The target is the bacterial preprotein translocase subunit SecA.

Target sequence, possibly a single domain: MIGTVLKKVIGSKNERDLKKLQPLVACINDLEAEVNKLKDHQLQAKTPEFKERIERGEPLDEILPEAFAVVRETSRRVLGERHFDAQLIGGIVLHKGKIAEMKTGEGKTLASTLPAYINALK

Starting minibinder sequence: MSDDEYKPSVFSDKNGYRVKIRVSKNGELHYARAKSLKEAVRKLKRFFRLLGLPVPKQFDELEKKL

Backbone model:
Amino acid sequence: MIGTVLKKVIGSKNERDLKKLQPLVACINDLEAEVNKLKDHQLQAKTPEFKERIERGEPLDEILPEAFAVVRETSRRVLGERHFDAQLIGGIVLHKGKIAEMKTGEGKTLASTLPAYINALK
Amino acid sequence: MSDDEYKPSVFSDKNGYRVKIRVSKNGELHYARAKSLKEAVRKLKRFFRLLGLPVPKQFDELEKKL
């Protein structure tokens, strides 16, 4: 499953480009413990915080790891669906406007939720 | 996001229901699974509320058909 998702993403980018995404994935994962501890109202408050930072001109790339961590925790908490690394990579690739051909329906939905959330913030 | 961009879809089989919500341009915001349609919609509404996003009115319309 994970190998299939990575092959589809690699089909649109070379492996050196994917290696450059690993630090971003690590950043998202490093936030997990912190975001997991947030109470519901603290988690809810992240969206207006992100919107205000965007309005102030903060680059989306600075917000992206926090936003992905928030979506992952909300999905895990409410829906029982936690994104794993390949789905985070798929979400980053989709966010950057690349084509990510993912044939696994539920894995593709989880990956696409990430850029959909970012677009909702703008 | 406008309400016109959201398109809910419902799939069912002997194991239960899957409810998805699509953003019209490029994908799905999320989905939920449950044994009942009402519970699946409730999970999705909670997902939007917990993210601090407006709950699409299409979920209210879907619930009226229950």

All structures and outcomes here are model predictions, not experimental measurements.

The first candidate carries Leu51→Ser in the binder's first helix and is a poorer predicted binder. Leu51 rests against target Val71, Thr74 and Tyr117, and its backbone hydrogen-bonds to target Thr47. With serine, the binder cannot be placed reliably on the target, which suggests that this patch needs a sizeable nonpolar side chain. The starting design remains the parent sequence.

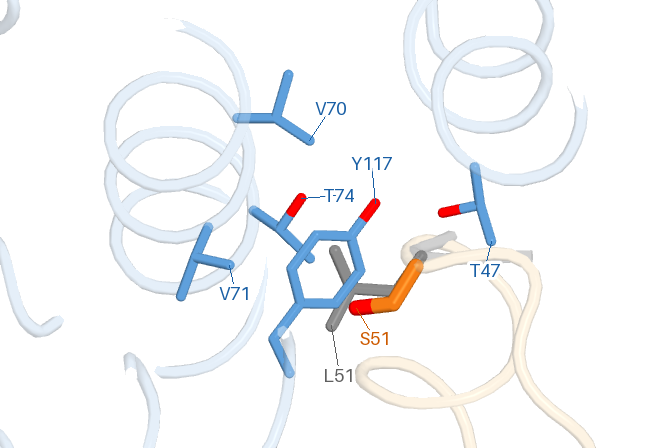
Leu51→Ser near target Thr47, Val71, Thr74 and Tyr117, with the old side chain gray, the new one orange and target residues blue. These views use one predicted model apiece and draw its polar contacts as dashes; the text follows the consensus of the predictions, so the two can differ.

Glu28→Asn, in a binder loop, leaves predicted binding about the same. Glutamate only grazes target Ser112 and Ala116, while asparagine settles against Ala116. The closer contact brings no clear benefit, and the mutation is not kept.

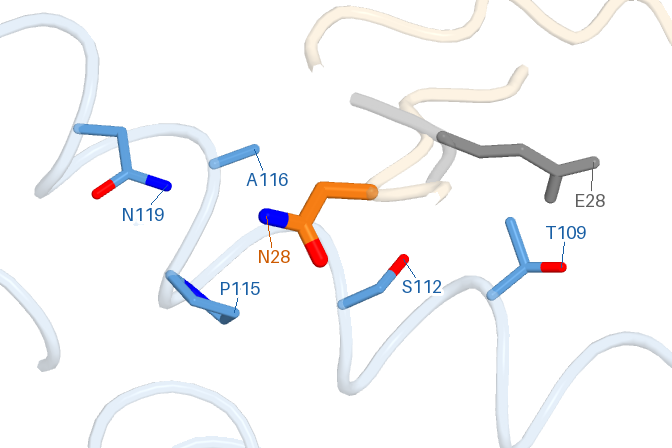
Glu28→Asn beside target Ser112, Pro115, Ala116 and Asn119.

Glu28→Tyr/Leu29→Phe/Lys43→Met gives a better predicted binder. Tyr28 spreads across target Leu94, Ser112, Pro115 and Ala116 and hydrogen-bonds to the Leu94 backbone. On the third strand, Leu29 hardly reaches target Thr113, whereas Phe29 lies against target Thr109 and makes a backbone hydrogen bond to Ser112. In the first helix, Met43 turns lysine's glancing contact with target Leu79 into real packing. Each mutation plausibly buries more nonpolar surface, so none can be singled out. This candidate becomes the parent sequence.

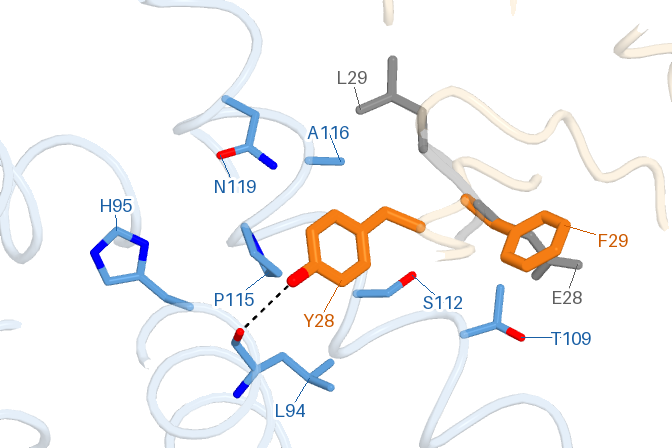
Glu28→Tyr/Leu29→Phe with target Leu94, Thr109, Ser112, Pro115 and Ala116.

With Arg18→Tyr/Tyr28→Trp/Phe29→Tyr, the design is a poorer predicted binder. Replacing Arg18 on the second strand removes its salt bridge to target Glu106, and binder Arg33 loses one to target Glu81. Trp28 keeps target Ser112 and Ala116 but gives up Pro115 and Leu94, hydrogen bond included. Tyr29 behaves like phenylalanine, so the lost charge pairs and reduced loop contact are the likelier costs. The parent sequence stands.

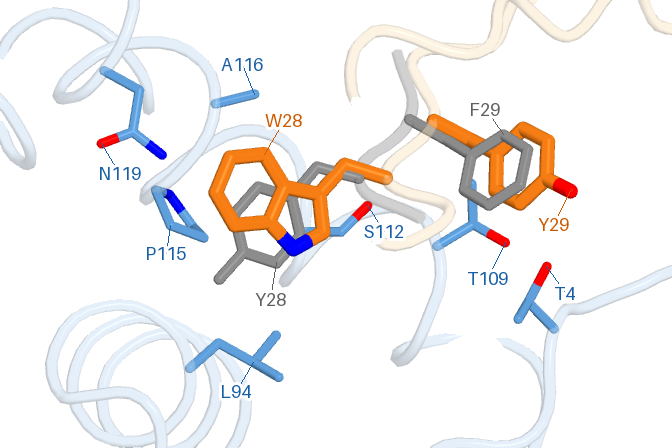
Tyr28→Trp/Phe29→Tyr with target Leu94, Thr109, Ser112, Pro115 and Ala116.

Ala32→Gly, on the third strand, makes a poorer predicted binder and is dropped. Alanine only brushes target Leu79, and glycine has no lasting contact. Farther away, binder Tyr28 loses its hydrogen bond to target Leu94 and its packing with Ser112 and Pro115, although binder Leu50 gains target Arg77. Glycine may loosen the strand in this particular sequence.

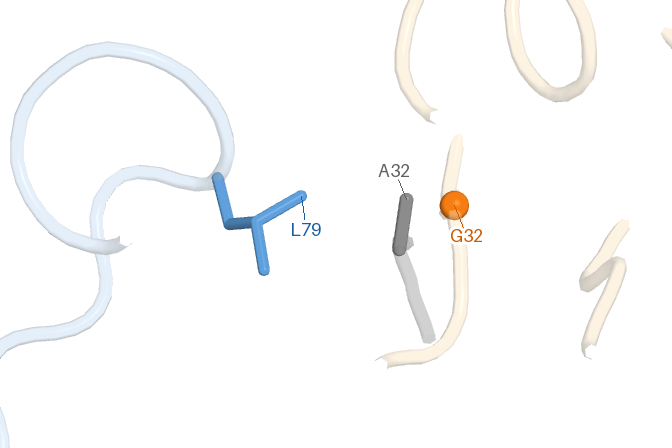
Ala32→Gly next to target Leu79.

The candidate Glu5→Asp/His30→Phe/Phe47→Met is a better predicted binder. On the third strand, Phe30 keeps histidine's contact with target Thr113 and adds Ala116. In the first helix, Met47 retains target Thr74, Ser75 and Leu79 and also reaches Val78. A nonpolar ring and a flexible chain may fit these surfaces more closely, while loop residue 5 stays off the target. Binder Val23, Arg33 and Met43 also gain packing, though Phe29 loses its backbone hydrogen bond. All three mutations pass into the parent sequence.

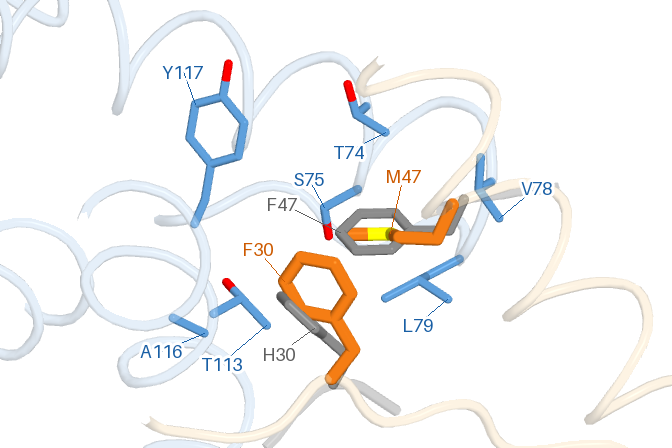
His30→Phe/Phe47→Met among target Thr74, Val78, Leu79, Thr113 and Ala116.

Phe30→Leu/Arg49→Asn/Leu53→Ala yields a far poorer predicted binder and is discarded. Leu30 holds target Thr113 but not Ala116, and shortening loop residue 53 removes its packing against target Tyr117 and Ala120. Asn49, in the first helix, preserves the backbone hydrogen bond to target Gln44. Binder Arg33 and Leu50 shed contacts too. The likely problem is thinner nonpolar cover over the target helix that carries Ala116 and Tyr117.

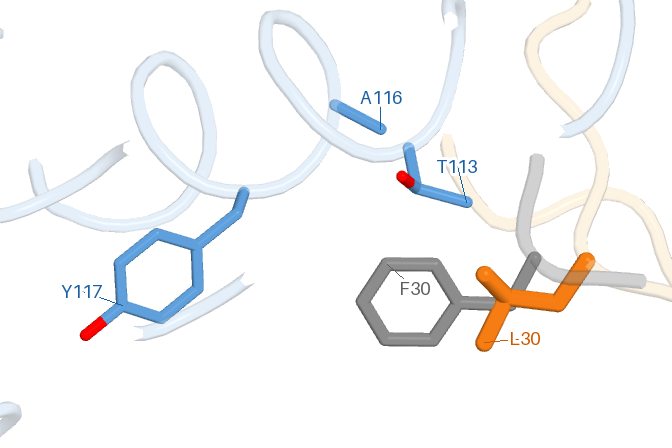
Phe30→Leu facing target Thr113, Ala116 and Tyr117.

Ser9→Lys/Tyr28→Leu/Ala40→Ser is a comparable predicted binder and is not adopted. Binder positions 9, on the first strand, and 40, in the first helix, stay clear of the target. Leu28 keeps target Pro115 and Ala116 but loses Leu94 and Ser112. New backbone hydrogen bonds from binder Val23 to target Asn119 and from binder Phe29 to target Ser112 may compensate.

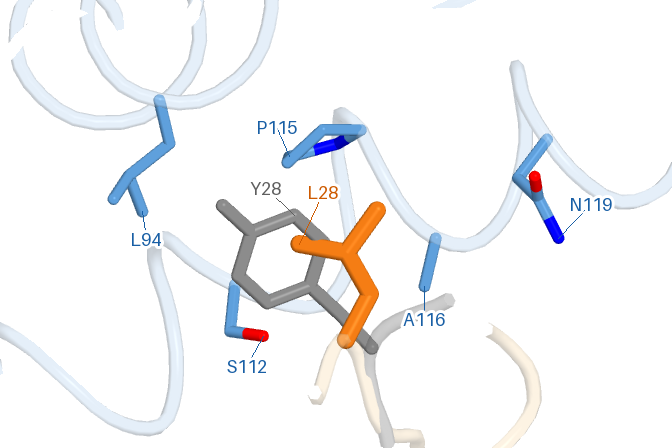
Tyr28→Leu with target Leu94, Ser112, Pro115 and Ala116.

Met43→Asn produces a poorer predicted binder, so methionine stays. Met43 lies against target Val78 and Leu79, while asparagine scarcely reaches Val78. Binder Val23 and Phe29 gain backbone hydrogen bonds, but these do not make up the difference. A short polar amide appears ill suited to this hydrophobic spot.

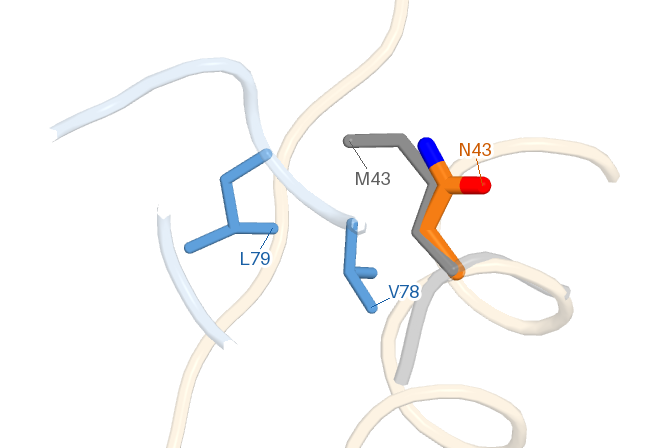
Met43→Asn beside target Val78 and Leu79.

Combining Phe30→Leu/Leu50→Trp/Gly52→Ala gives a much poorer predicted binder. Leu30 again loses target Ala116. In the first helix, Trp50 adds packing with target Gln44 and Val78, and loop residue Ala52 moves against target Thr47. However, the backbone hydrogen bonds from binder positions 49 and 50 to target Gln44 disappear. The extra bulk may displace the helix end, though its effect cannot be separated from that of Leu30. The parent sequence is unchanged.

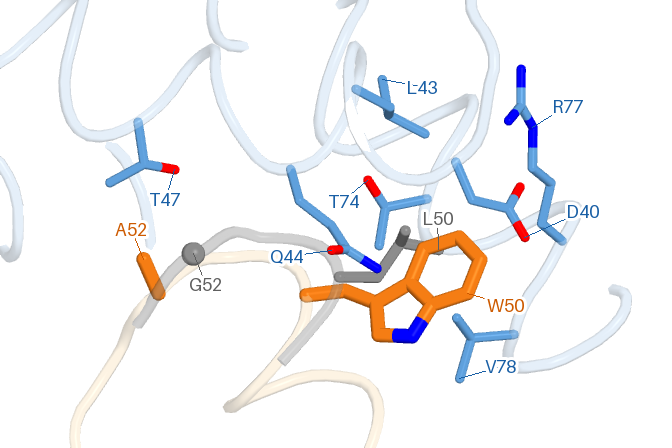
Leu50→Trp/Gly52→Ala with target Asp40, Leu43, Gln44, Thr47 and Thr74.

Tyr28→Glu/Tyr31→Phe/Leu50→Val is a poorer predicted binder and is set aside. Glu28 exchanges target Leu94 and Ser112 for a hydrogen bond to Asn119. Phe31, on the third strand, extends from target Thr109 to Lys108, Leu110 and Thr113, and Val50 trades target Arg77 for Val78. Binder Arg33, Met43 and Leu53 all lose some packing. With gains and losses so mixed, the contacts offer no single cause.

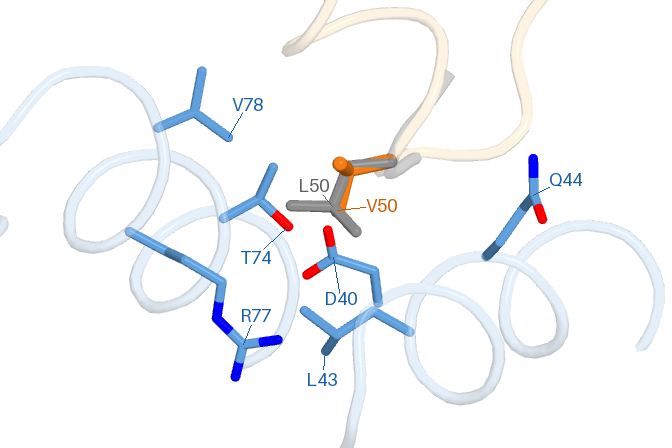
Leu50→Val among target Asp40, Leu43, Thr74, Arg77 and Val78.

Met47→Ser/Leu50→Lys/Gly52→Ser makes a far poorer predicted binder and is rejected. In the parent sequence, Met47 and Leu50 together cover a patch that includes target Leu43, Thr74, Val78 and Leu79, while Gly52 just skims target Gln44 and Thr47. The candidate has no dependable bound arrangement, probably because polar and charged groups now occupy a largely nonpolar contact face.

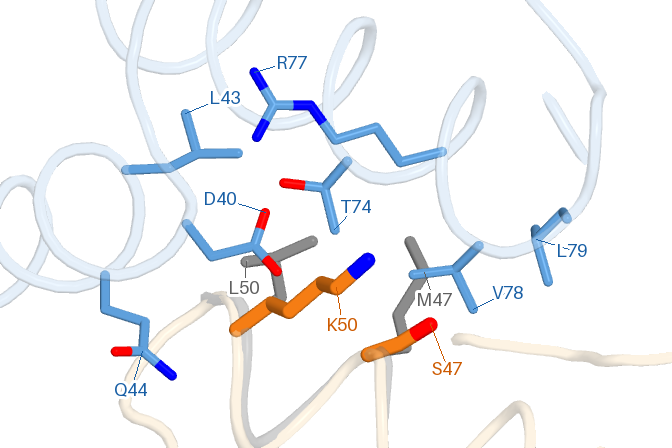
Met47→Ser/Leu50→Lys laid onto the parent's pose, near target Asp40, Leu43, Thr74, Val78 and Leu79.

Phe59→Leu, in the second helix, gives a better predicted binder and joins the parent sequence. Neither side chain makes a persistent contact with the target, so the contacts do not explain the gain. A change in the binder's internal packing is one possibility.

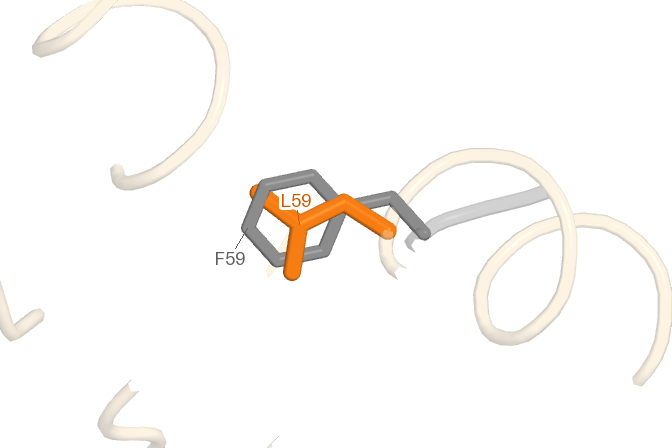
Phe59→Leu, with no target residue near enough to draw.

With Tyr28→Asn/Phe29→Leu/Phe30→Pro, the candidate is a much poorer predicted binder and is not retained. Asn28 keeps only faint contacts in place of tyrosine's broad packing, while Leu29 settles on target Thr113. Pro30 gains target Leu110 but loses Ala116 and Tyr117, and binder Tyr31 comes away from target Leu79, Leu110 and Thr113. Proline restricts the backbone and lacks an amide hydrogen, so it may distort the strand.

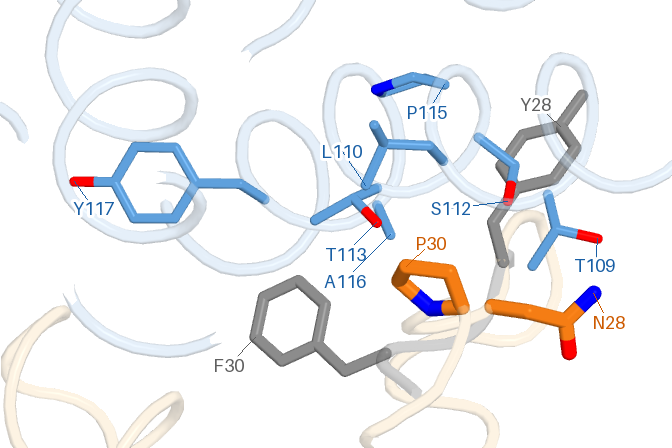
Tyr28→Asn/Phe30→Pro with target Leu110, Ser112, Thr113, Ala116 and Tyr117.

Arg49→Glu leaves predicted binding essentially level, and arginine is kept. The hydrogen bond to target Gln44 comes from the binder's backbone and survives, which probably explains why the charge can be reversed. Binder Arg46 loses its hydrogen bond to the backbone of target Arg77 at no evident cost.

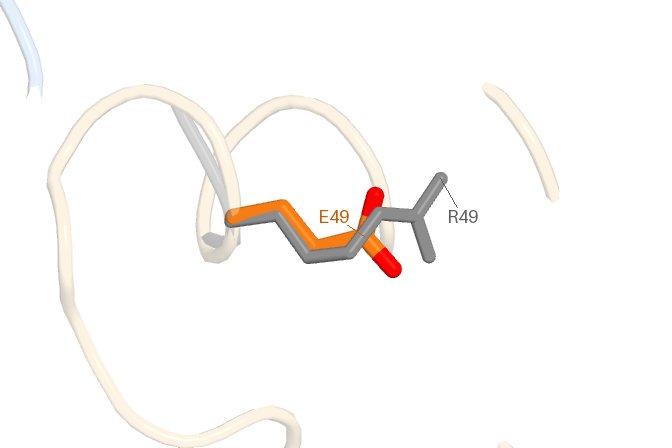
Arg49→Glu, with no target residue within drawing range.

Lys20→Glu/Ala32→Gly/Arg49→Glu is neither a better nor a poorer predicted binder, so the parent sequence holds. Position 20, on the second strand, stays off the target, position 32 still grazes target Leu79, and Glu49 keeps its backbone bond. Binder Val23 and Phe29 gain contacts as Tyr28, Met43 and Arg46 lose some. The earlier cost of Gly32 thus seems to depend on the surrounding sequence.

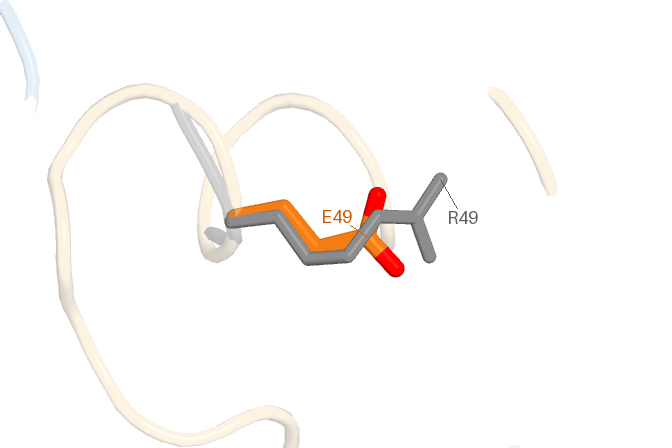
Arg49→Glu in this candidate, with no target residue close enough to show.

Phe30→Leu/Arg33→Leu/Arg46→Ser results in a poorer predicted binder and is dropped. Leu30 loses target Ala116 and Tyr117. On the third strand, Leu33 cannot form arginine's salt bridges to target Glu81 and Glu106. In the first helix, Ser46 still meets target Val78 but forfeits the salt bridge to Asp40 and the hydrogen bond to the Arg77 backbone. Lost charge pairing and lost packing may both contribute.

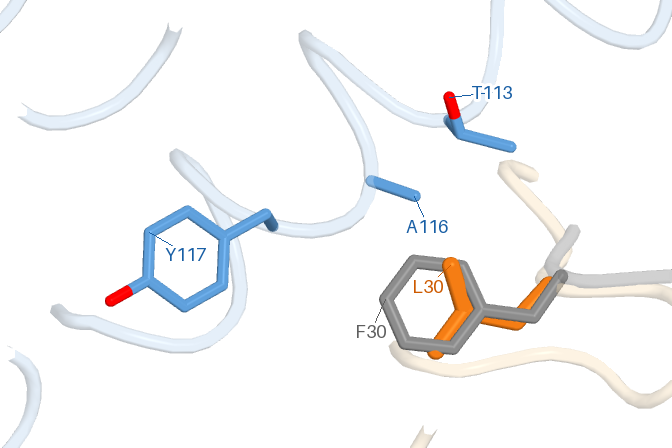
Phe30→Leu beside target Thr113, Ala116 and Tyr117.

The candidate Arg46→Phe/Leu50→Tyr/Leu51→Lys is a far poorer predicted binder and is discarded. It has no reliable placement on the target, so only the old contacts offer clues. Phe46 cannot form the salt bridge with target Asp40, Tyr50 may crowd the site between target Leu43 and Thr74, and Lys51 would bring a charge against target Val71 and Tyr117.

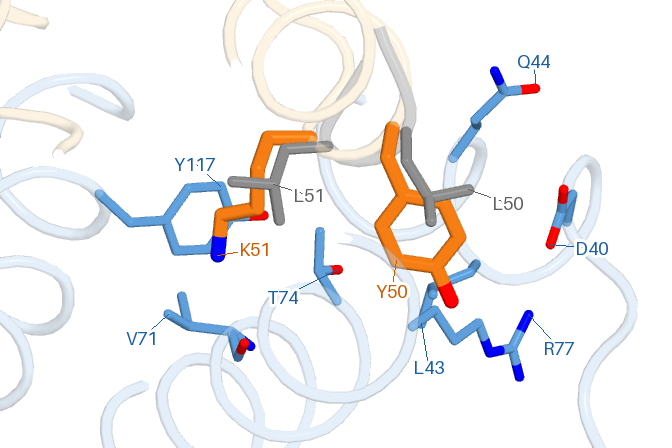
Leu50→Tyr/Leu51→Lys laid onto the parent's pose, near target Leu43, Val71, Thr74 and Tyr117.

Val23→Asp/Tyr28→Leu/Leu51→Phe gives a similar predicted binder and is not carried forward. Loop residue 23 loses target Ala116, and Leu28 again holds only target Pro115 and Ala116. Phe51 preserves leucine's contacts and adds target Thr113, suggesting room for a larger nonpolar group. Elsewhere, binder Phe29 gains target Ser112, while binder Tyr31, Arg46 and Met47 give up some contact.

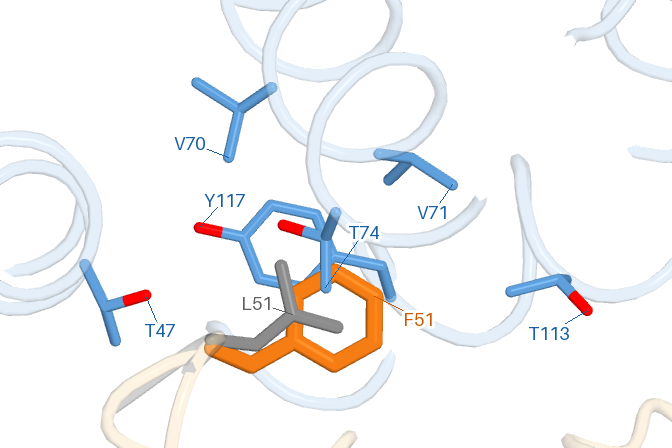
Leu51→Phe among target Thr47, Val71, Thr74, Thr113 and Tyr117.

The best design overall carries Glu5→Asp/Glu28→Tyr/Leu29→Phe/His30→Phe/Lys43→Met/Phe47→Met/Phe59→Leu. It is a far better predicted binder than the start, and its interface is modelled with confidence.

Final sequence: MSDDDYKPSVFSDKNGYRVKIRVSKNGYFFYARAKSLKEAVRMLKRMFRLLGLPVPKQLDELEKKL

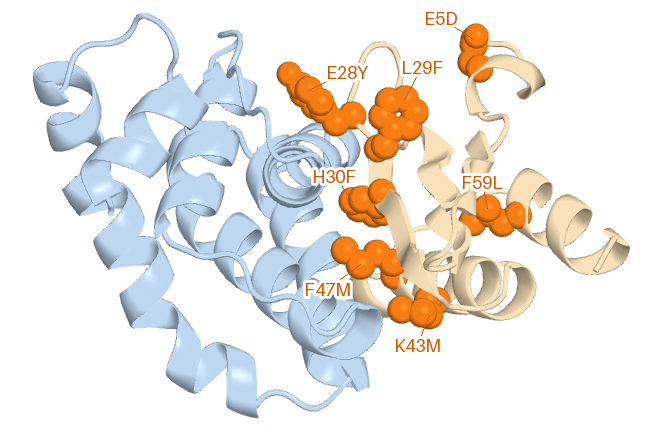
The final complex, with the target pale blue, the binder pale orange and side chains that differ from the start as orange spheres.

The predictions favor a nonpolar face on the binder's first helix: methionines at 43 and 47 against target Val78 and Leu79, leucine at 50 against target Leu43 and Thr74, and leucine or perhaps phenylalanine at 51 against target Val71 and Tyr117. Single mutations support this at binder positions 43 and 51, whereas the evidence at 47 and 50 comes from combinations.

Along the target helix from Thr109 to Ala120, they favor binder Phe30, Tyr31 and Leu53, with tyrosine or leucine at 28, again judging from combined mutations. Binder Arg33 and Arg46 supply positive partners for target Glu81, Glu106 and Asp40. Binder position 49 acts through its backbone and accepts either charge, and leucine is preferred to phenylalanine at 59, away from the interface.

The predictions argue against short polar or charged side chains on the nonpolar helix face. Every candidate that puts leucine or proline at binder position 30, replaces Leu50 or removes a salt-bridging arginine is also a poorer predicted binder, although those changes always arrive alongside others.